# Designing a minibinder against an HD/PDEase domain-containing protein

The target is an HD/PDEase domain-containing protein from Chitinophaga.

Target sequence: MDLILTAQITEKYVVDLYERLTPSSLLYHNLSHTQKVVAHATEIATYYQLDEQTLFIIKAAAWFHDTGHLVAEMAVHEAASVNLMRTFMETQQISDTLIDEISRCIMVTRFPSHPQTLPESIICDADTYHFGTSEFKITDDLVREEFQLRLCRQFPDWYEGALGLLKSHHFFTTYCQKKLDSGKFNNILYIEKKLENRSV

Starting binder sequence: MTVDELLISARDEFEEVLKNNDISEEEREERLDEFEEEMKEIIQEMKDDGKSEEQIKKQAADIFYIFLYFRGGAPKQ

Computed backbone of the complex, before any changes:
Amino acid sequence: MDLILTAQITEKYVVDLYERLTPSSLLYHNLSHTQKVVAHATEIATYYQLDEQTLFIIKAAAWFHDTGHLVAEMAVHEAASVNLMRTFMETQQISDTLIDEISRCIMVTRFPSHPQTLPESIICDADTYHFGTSEFKITDDLVREEFQLRLCRQFPDWYEGALGLLKSHHFFTTYCQKKLDSGKFNNILYIEKKLENRSV
Amino acid sequence: MTVDELLISARDEFEEVLKNNDISEEEREERLDEFEEEMKEIIQEMKDDGKSEEQIKKQAADIFYIFLYFRGGAPKQ
């Protein structure tokens, strides 16, 4: 099997899914987010000089990891993503062993994450990469607005939740720890200041 | 699955998360009781608003997902 060709077909297939199926309520969990996760996963995997097959697994997982939001409720979106990925990869004659590896990389993105392998750690860090960047202020607002639209419910304690999330979160790869820990610390300070000002 | 079965499943899942984060048995029991009480209150609010059992199950599952998003990994302060 030509994994380079299959990766190109995978990208085109997933891009087409998002273009056809993304509802307007998916303010964060859309094609733009998925493309960023693929780019971050590729960046991290390149640092670790992973072989072609392992890179394929990570990128395929990144492409599919949120596709379940297109067809299922958020509570089960990881499992729905695995089902979409498995159905597609079977048509590409990808082995059950590789499909199972991709499946584990998708499922590990469910919070709280407990990756057991380097590929699993890479996809988790790619998915939460924005926690360590200045983009977090924007992306956190998009997640909040998306969840409020999807559930028809306000979350008045959102920033308390976001603070707990960032404090409990750890980047799993040393690459992301070195690159992103200081940015995450700055985002924690930002939320703490925001909470102090609101309580006054 | 019923709303009651969903709540049991959610409590079981949260307990496994707390065990994986090395939360003590005493603290686990306290957090599980608080979680269950909070979810029952939310479920009752939806019933009072006239939502159907199917609507309640879907929203409760998604609220539990958001609960894990924020609270699943953090030790209680």
């Amino acid at each position: 099997m030509d994994l380079i060709l299959t990766a190109q077909i995978t990208e085109k297939y997933v891009v087409d899914l998002y273009e056809r199926l993304t509802p307007s309520s998916l303010l964060y969990h859309n094609l733009s987010h998925t493309q960023k996760v693929v780019a971050h996963a590729t960046e991290i995997a390149t640092y670790y000089q992973l072989d072609e097959q392992t890179l394929f697994i990570i990128k395929a997982a990144a492409w599919f990891h949120d596709t379940g939001h297109l067809v299922a409720e958020m509570a089960v979106h990881e499992a729905a993503s695995v089902n979409l990925m498995r159905t597609f990869m079977e048509t590409q004659q990808i082995s059950d062993t590789l499909i199972d590896e991709i499946s584990r990389c998708i499922m590990v993105t469910r919070f709280p994450s407990h990756p057991q392998t380097l590929p699993e750690s890479i996809i988790c860090d790619a998915d939460t990469y924005h926690f360590g960047t200045s983009e977090f202020k924007i992306t956190d607002d998009l997640v909040r607005e998306e969840f409020q639209l999807r559930l028809c419910r306000q979350f008045p304690d959102w920033y308390e939740g976001a603070l707990g999330l960032l404090k409990s979160h750890h980047f799993f790869t040393t690459y992301c720890q070195k690159k992103l820990d200081s940015g995450k610390f700055n985002n924690i300070l930002y939320i703490e200041k925001k909470l102090e000002n609101r309580s006054v | 699955m019923t709303v009651d079965e969903l709540l049991i499943s959610a409590r079981d899942e949260f307990e496994e998360v707390l065990k994986n984060n090395d939360i003590s048995e005493e603290e686990r029991e306290e957090r599980l009781d608080e979680f269950e009480e909070e979810m029952k209150e939310i479920i009752q609010e939806m019933k009072d608003d006239g939502k159907s059992e199917e609507q309640i199950k879907k929203q409760a599952a998604d609220i539990f997902y958001i609960f894990l998003y924020f609270r699943g990994g953090a030790p209680k302060q």

The structures and the binding outcomes below are all computed: presumably reasonable guesses from a prediction model, not measured results.

1. Binder residues Tyr69 and Phe70 are neighbors on the third helix. Tyr69 rests on the target's Phe111 and Leu165, and Phe70 on its Trp158, Gly161 and Ala162. If Y69N + F70Y were the only difference from the starting design, would binding remain the same? Yes, it is predicted to stay about the same, so the starting design remains the working design. Asn69 keeps only Phe111, while Tyr70 touches Phe147, Trp158 and Leu165. A loss at one position may be offsetting a gain at the other, but the pair can't be separated here.

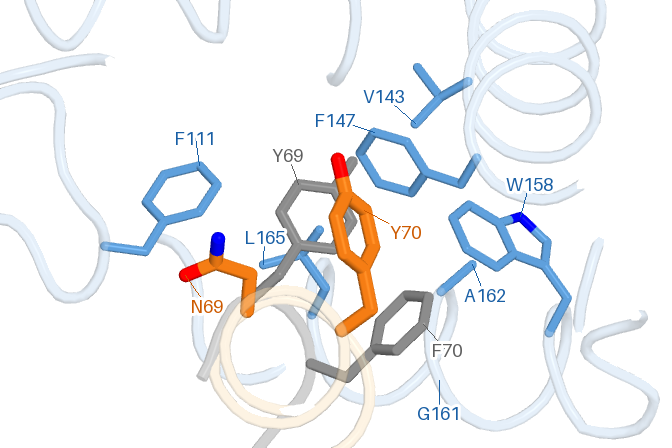
Y69N + F70Y near the target's Phe111, Trp158 and Leu165, with the old side chains in gray, the new ones in orange and the target's residues in blue. In every panel, a dashed line is a polar contact in that particular model; a bond that most other predictions lack is treated as absent in the text.

2. Glu13, on the binder's first helix, forms a salt bridge with the target's Arg110. Leu68, on the third helix, only grazes Arg110, Phe111 and Pro112. What does E13L + L68Y do to binding? It is predicted to weaken it, and neither replacement is kept. Leu13 and Tyr68 both end up without a steady target contact. Leucine has no charge to offer an arginine, which probably contributes.

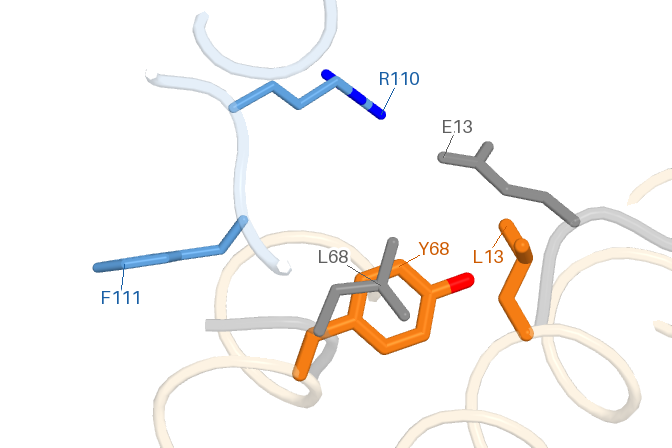
E13L + L68Y beside the target's Arg110 and Phe111.

3. Lys58, on the third helix, sits loosely near the target's Glu73, and Ala74, in the binder's tail loop, brushes Gly164 and Ser168. We would like to know whether the K58G + A74P variant should be considered a downgrade from the working design. Yes, a predicted downgrade, and it is set aside. Pro74 makes firmer contact with Ser168, but Gly58 touches nothing steadily. Glycine tends to loosen a helix and carries no positive charge to face Glu73, so K58G is a plausible culprit, though not a proven one.

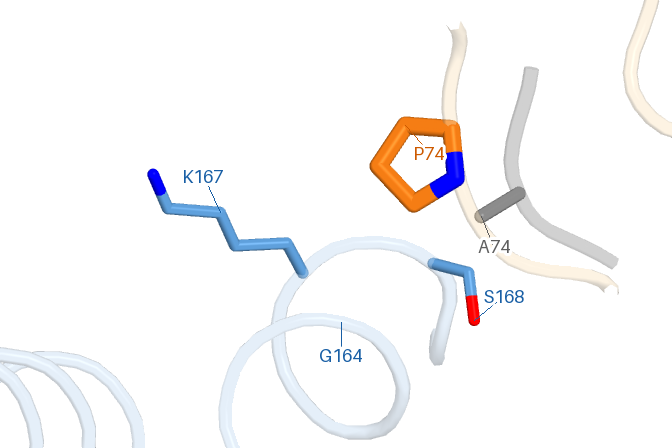
A74P near the target's Gly164, Lys167 and Ser168.

4. Three replacements on the third helix come together: A61V, D62S and F70Y. Ala61 grazes the target's Ala75. Asp62 hydrogen-bonds to the backbone of Met74 and Ala75 and touches Met74 and Leu151, despite lying near the like-charged Glu73. Phe70 sits on Trp158, Gly161 and Ala162. If A61V + D62S + F70Y were the only difference from the working design, would binding remain the same? No, it is predicted to fall sharply, and the working design is unchanged. The model can't place this variant reliably, so there are no new contacts to explain the drop.

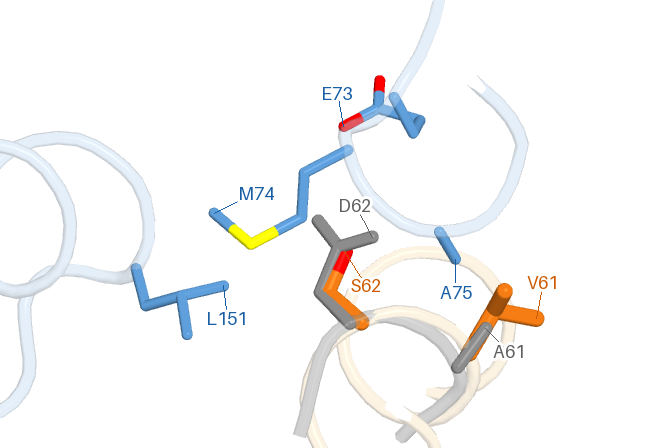
A61V + D62S laid onto the earlier design's pose, near the target's Glu73, Met74, Ala75 and Leu151.

5. Ile63, on the third helix, lies against the target's Arg153, and Ala74 still brushes Gly164 and Ser168. What does I63Y + A74V do to binding? It is predicted to strengthen it greatly, and both replacements are carried forward. Tyr63 reaches Leu151 as well as Arg153, while Val74 only grazes Ser168. Elsewhere, Lys58 now settles against Glu73 and Tyr69 gains Val143. The larger aromatic side chain at 63 probably helps, though the step doesn't isolate it.

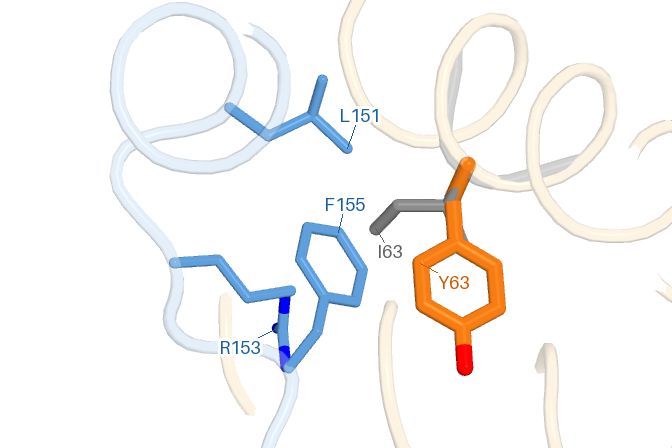
I63Y near the target's Leu151, Arg153 and Phe155.

6. Ile42, on the binder's second helix, touches the target's Arg153, and Tyr63 touches Leu151 and Arg153. We would like to know whether the I42L + Y63I variant, which restores the original residue at 63, should be considered a downgrade from the working design. Yes, a large one by prediction, and neither replacement is kept. Leu42 only grazes Arg153, and Ile63 loses Leu151. Gln59 gains a hydrogen bond to the backbone of Leu151, but this doesn't make up the difference. The loss of tyrosine's larger surface is a likely factor.

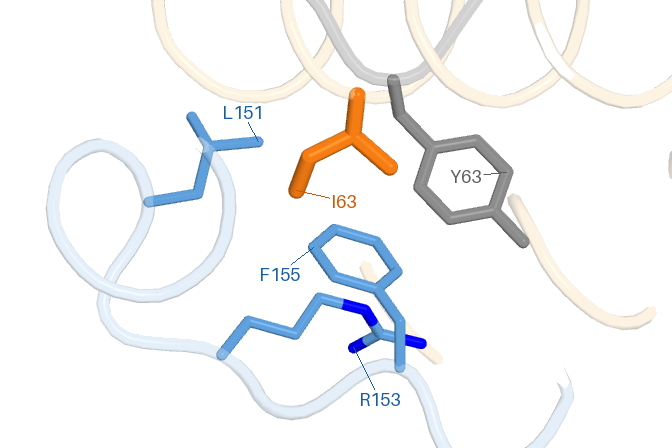
Y63I near the target's Leu151, Arg153 and Phe155.

7. Glu13 pairs with the target's Arg110, and Phe70 covers Trp158, Gly161 and Ala162. If E13G + F70V were the only difference from the working design, would binding remain the same? No, it is predicted to decrease greatly, and the working design stands. Gly13 has no steady contact and Val70 loses Ala162. The whole pose shifts, costing Tyr65 its contact with His77 and Tyr69 its contact with Val143. A lost charge and a smaller, non-aromatic side chain both fit this result.

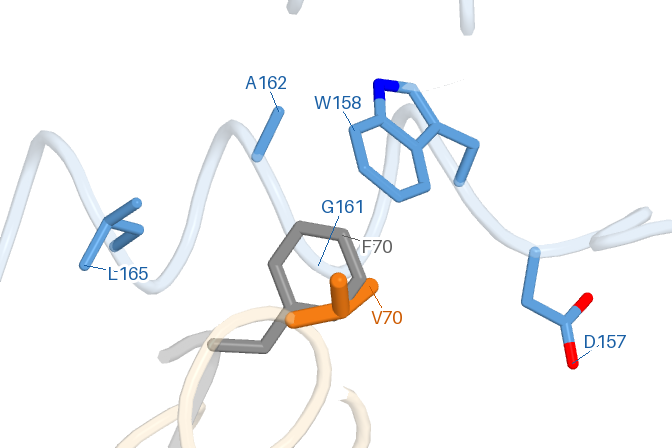
F70V near the target's Trp158, Gly161 and Ala162.

8. Ile42 rests on the target's Arg153, and Asp62 holds the backbone of Met74 and Ala75 while lying close to Glu73. What does I42V + D62Q do to binding? It is predicted to weaken it severely, so both are dropped. Gln62 hydrogen-bonds to Glu73 and keeps Leu151, but its bonds to the Met74 and Ala75 backbone are gone. Val42 makes no steady contact, and Tyr63 loses both Leu151 and Arg153. Relieving the like-charge clash apparently doesn't repay what is lost.

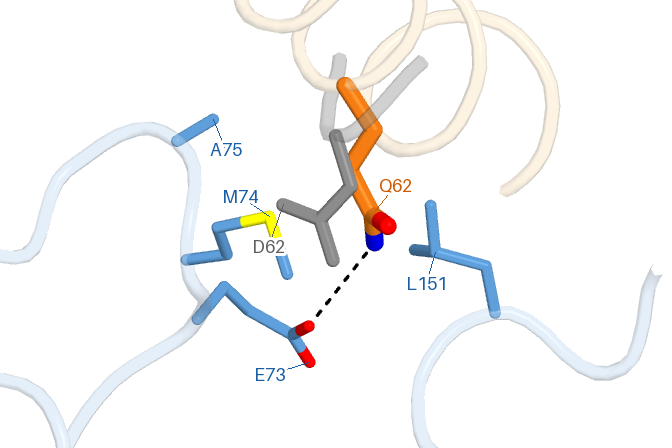
D62Q near the target's Glu73, Met74, Ala75 and Leu151.

9. Gln59, on the third helix, grazes the target's Leu151, and Phe70 lies on Trp158, Gly161 and Ala162. We would like to know whether the Q59R + F70S variant should be considered a downgrade from the working design. Yes, a large predicted downgrade, and it goes no further. The variant has no reliable pose, so its contacts say nothing. Small, polar serine is a poor stand-in for phenylalanine beside a tryptophan, which may be part of the reason.

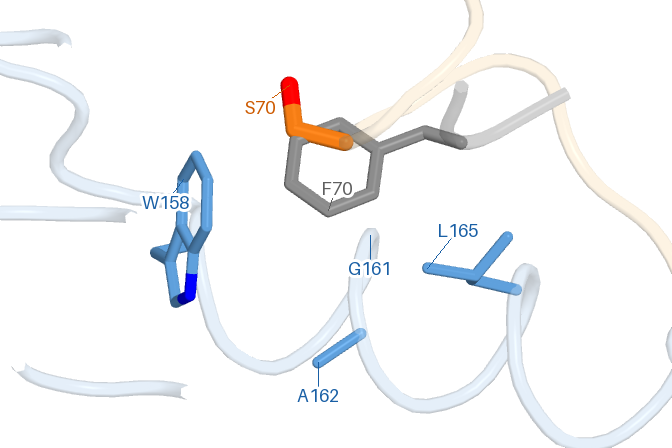
F70S near the target's Trp158, Gly161, Ala162 and Leu165.

10. Lys51, in the loop before the third helix, has no steady target contact, whereas Asp62 bonds to the backbone of the target's Met74 and Ala75. If K51R + D62Y were the only difference from the working design, would binding remain the same? No, it is predicted to drop sharply, and the working design is kept. Again the model settles on no dependable pose. Tyrosine is much bulkier than aspartate and lacks its charge, so D62Y is the likelier source of trouble.

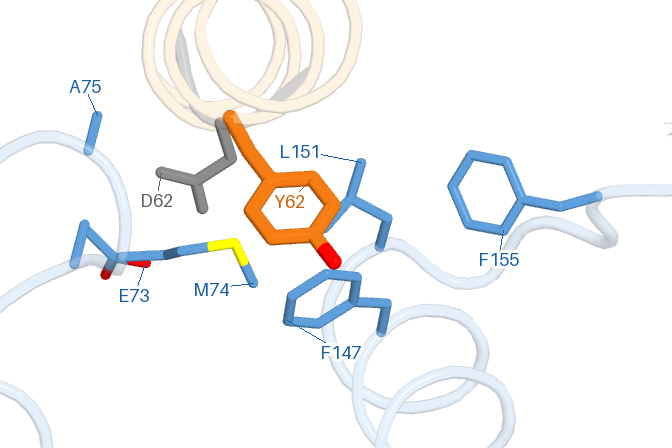
D62Y laid onto the earlier design's pose, near the target's Glu73, Met74, Ala75 and Leu151.

11. Glu45, on the second helix, forms a salt bridge with the target's Arg153. Lys58 lies against Glu73, and Leu68 against Pro112. What does E45A + K58L + L68M do to binding? It is predicted to weaken it greatly, and none of the three is adopted. Ala45 touches nothing steadily, Leu58 only grazes Glu73, and Met68 still meets Pro112. Tyr63 also loses Leu151, and Tyr65 loses Arg110. Removing two side chains that face opposite charges on the target probably hurts.

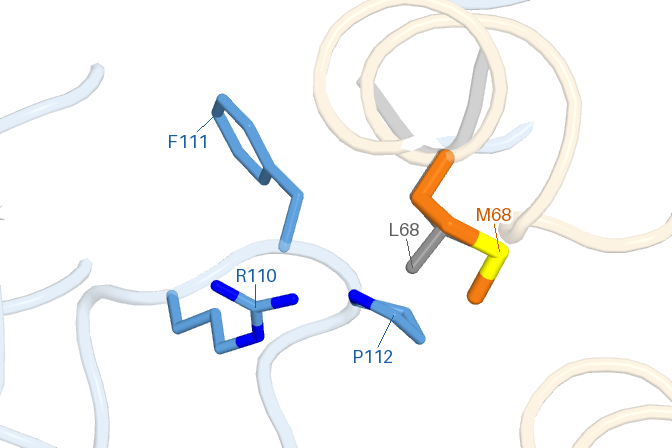
L68M near the target's Arg110, Phe111 and Pro112.

12. Val17, on the first helix, touches the target's Pro112, and Lys76, near the end of the tail, has no steady contact. We would like to know whether the V17I + K76E variant should be considered a downgrade from the working design. No, an upgrade by prediction, and both replacements are carried forward. Ile17 still meets Pro112 and Glu76 still touches nothing steadily, so the contacts don't explain the gain. Isoleucine's slightly larger greasy surface may help.

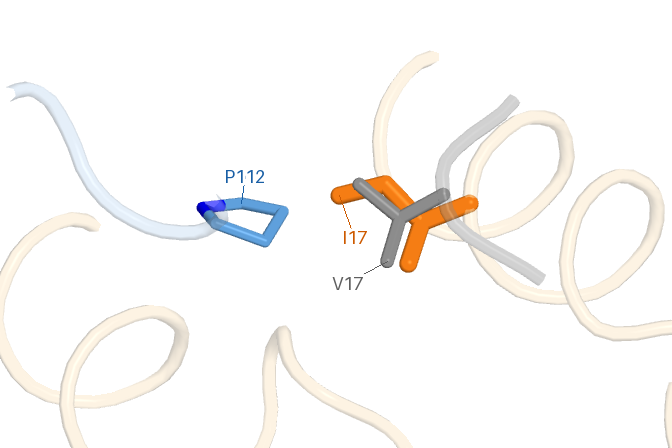
V17I against the target's Pro112.

13. Ile17 sits on the target's Pro112, and Ile66, on the third helix, on Met74, Phe147, Leu151 and Phe155. If I17Y + I66Y were the only difference from the working design, would binding remain the same? No, a large decrease is predicted, and both isoleucines stay. Tyr17 has no steady contact. Tyr66 gains Trp158 but loses Met74, and the pose shifts. Tyr69 and Phe70 pick up new neighbors, while Tyr63 loses Phe155, Tyr65 loses His77 and Tyr69 loses Val143. The added bulk is perhaps more than these places accommodate.

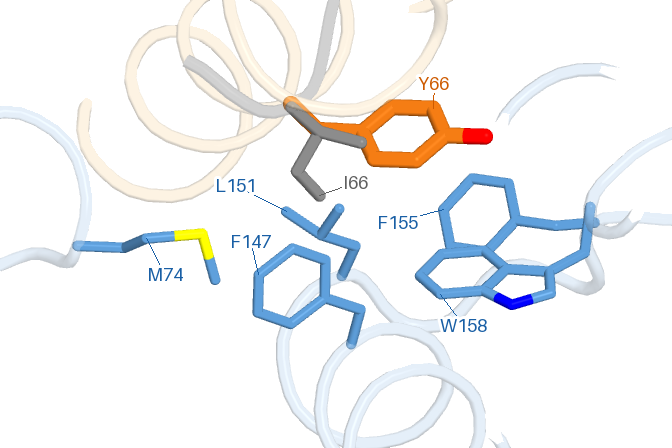
I66Y near the target's Met74, Phe147, Leu151, Phe155 and Trp158.

14. Leu68 grazes the target's Arg110 and Phe111, and Phe70 covers Trp158, Gly161 and Ala162. What does L68Y + F70I do to binding? It is predicted to weaken it greatly, and the working design is untouched. Tyr68 only grazes Arg110, and Ile70 keeps Trp158 alone. Arg71 gains a salt bridge with Asp157, but Tyr69 loses Val143 and Phe147. Isoleucine lacks the flat ring that phenylalanine offers a tryptophan, a likely part of the loss.

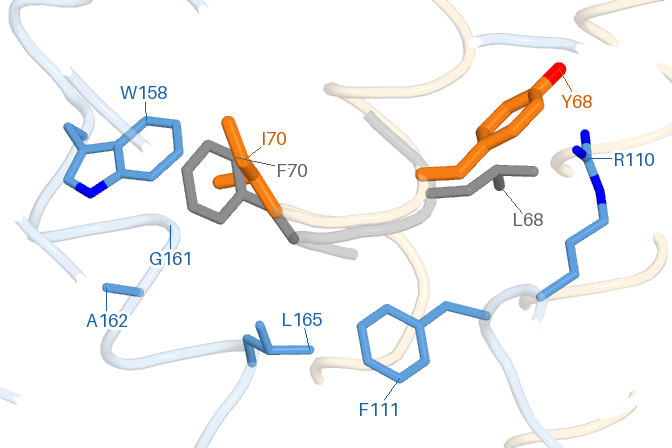
L68Y + F70I near the target's Arg110, Phe111, Trp158 and Ala162.

15. Tyr65, on the third helix, touches the target's Met74, Ala75, His77 and Arg110 and hydrogen-bonds to Glu78. Phe70 covers Trp158, Gly161 and Ala162, and Val74 grazes Ser168. We would like to know whether the Y65L + F70L + V74P variant should be considered a downgrade from the working design. Yes, a large predicted downgrade, and nothing from it is kept. Leu65 retains only Met74. Leu70 trades Ala162 for Phe155, and Pro74 gains Gly164 and Lys167. Leucine can't make tyrosine's hydrogen bond to Glu78, which probably matters.

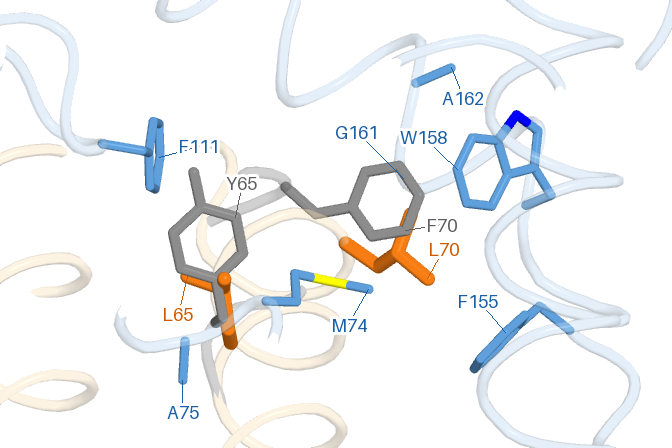
Y65L + F70L near the target's Met74, Ala75, Phe155, Trp158 and Gly161.

16. Ile42 touches the target's Arg153, and Val74 grazes Ser168. If I42V + V74I were the only difference from the working design, would binding remain the same? Yes, it is predicted to hold about steady, and the working design is left as it was. Val42 still touches Arg153 and Ile74 still grazes Ser168. Swapping one greasy side chain for another of similar size changes little in either place.

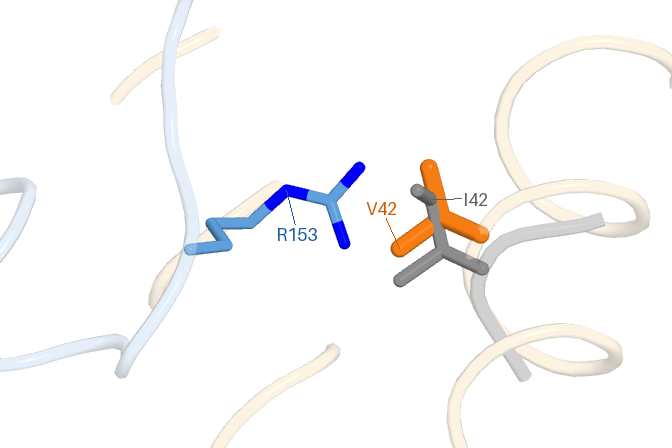
I42V beside the target's Arg153.

17. Phe14 on the first helix and Met46 on the second have no steady target contact, and Gln59 on the third grazes the target's Leu151. What does F14Y + M46Y + Q59L do to binding? It is predicted to strengthen it, and all three are carried forward. Tyr46 hydrogen-bonds to the backbone of Leu151, Leu59 rests firmly on Leu151, and Lys51 now touches Cys152. Tyr14 still has no steady contact. Greasy leucine suits Leu151 better than polar glutamine, a probable part of the gain.

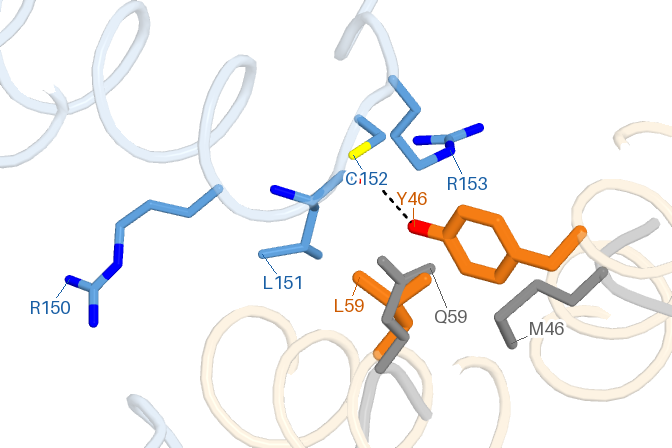
M46Y + Q59L near the target's Arg150, Leu151, Cys152 and Arg153.

18. Tyr69 touches the target's Phe111, Val143, Phe147 and Leu165, and Phe70 covers Trp158, Gly161 and Ala162. We would like to know whether the Y69I + F70R variant should be considered a downgrade from the working design. Yes, a predicted downgrade, and neither replacement is kept. Arg70 gains a salt bridge with Asp140 and a hydrogen bond to the backbone of Trp158, and still touches Phe70's old partners. Ile69, however, loses Val143 and Phe147. The new polar contacts evidently don't make up for the loss of two aromatic side chains.

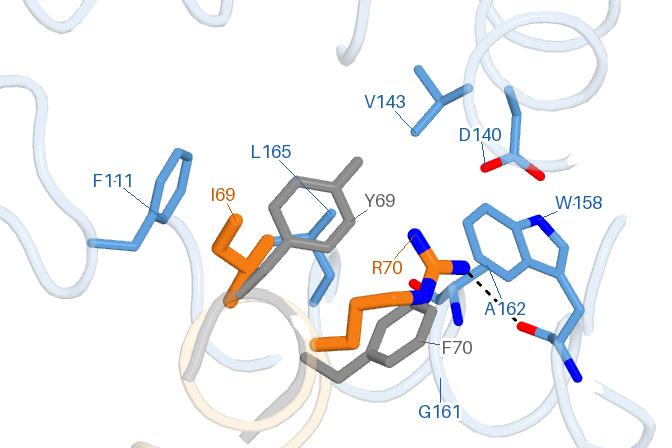
Y69I + F70R near the target's Phe111, Asp140, Val143, Trp158 and Leu165.

The overall best is therefore the design from step 17, predicted to bind far better than the start. It carries F14Y, V17I, M46Y, Q59L, I63Y, A74V and K76E.

Final binder sequence: MTVDELLISARDEYEEILKNNDISEEEREERLDEFEEEMKEIIQEYKDDGKSEEQIKKLAADYFYIFLYFRGGVPEQ

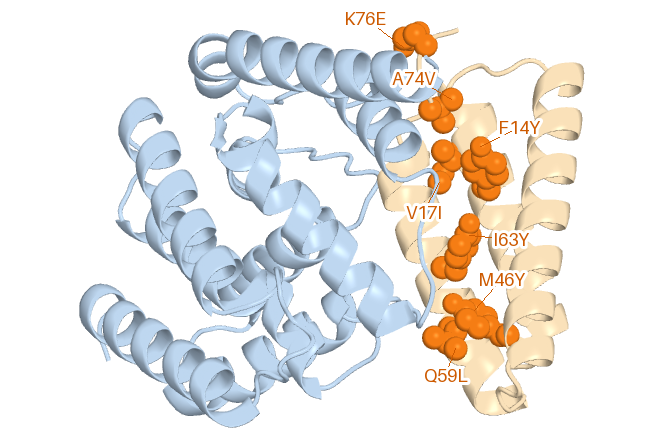
The whole final complex, with the target in pale blue, the binder in pale orange and the side chains that differ from the start as orange spheres.

What does this target want from a binder? The predictions favor a third helix that carries most of the interface. Position 70 calls for a large aromatic side chain against Trp158, Gly161 and Ala162. Phenylalanine is never bettered there, and tyrosine holds level only once, alongside Y69N. Position 62 favors aspartate, which holds the backbone of Met74 and Ala75; serine, glutamine and tyrosine all appear in variants that fall sharply. Tyrosine looks best at 63, 65 and 69, and isoleucine at 66.

Around that core, the predictions favor greasy side chains at 17, against Pro112, and at 59, against Leu151. They also favor tyrosine at 46, and charges that answer the target's: glutamate at 45 for Arg153 and lysine at 58 for Glu73. Glu13 appears worth keeping too, although its link to Arg110 is not among the final design's confident contacts.

The things to avoid are shrinking or adding polarity at 70, giving up the aspartate at 62, and removing charges that face opposite ones. Position 74 seems to tolerate valine or isoleucine, while proline appears there only in weaker variants. Because every step combines replacements, these are leanings, not rules for single positions.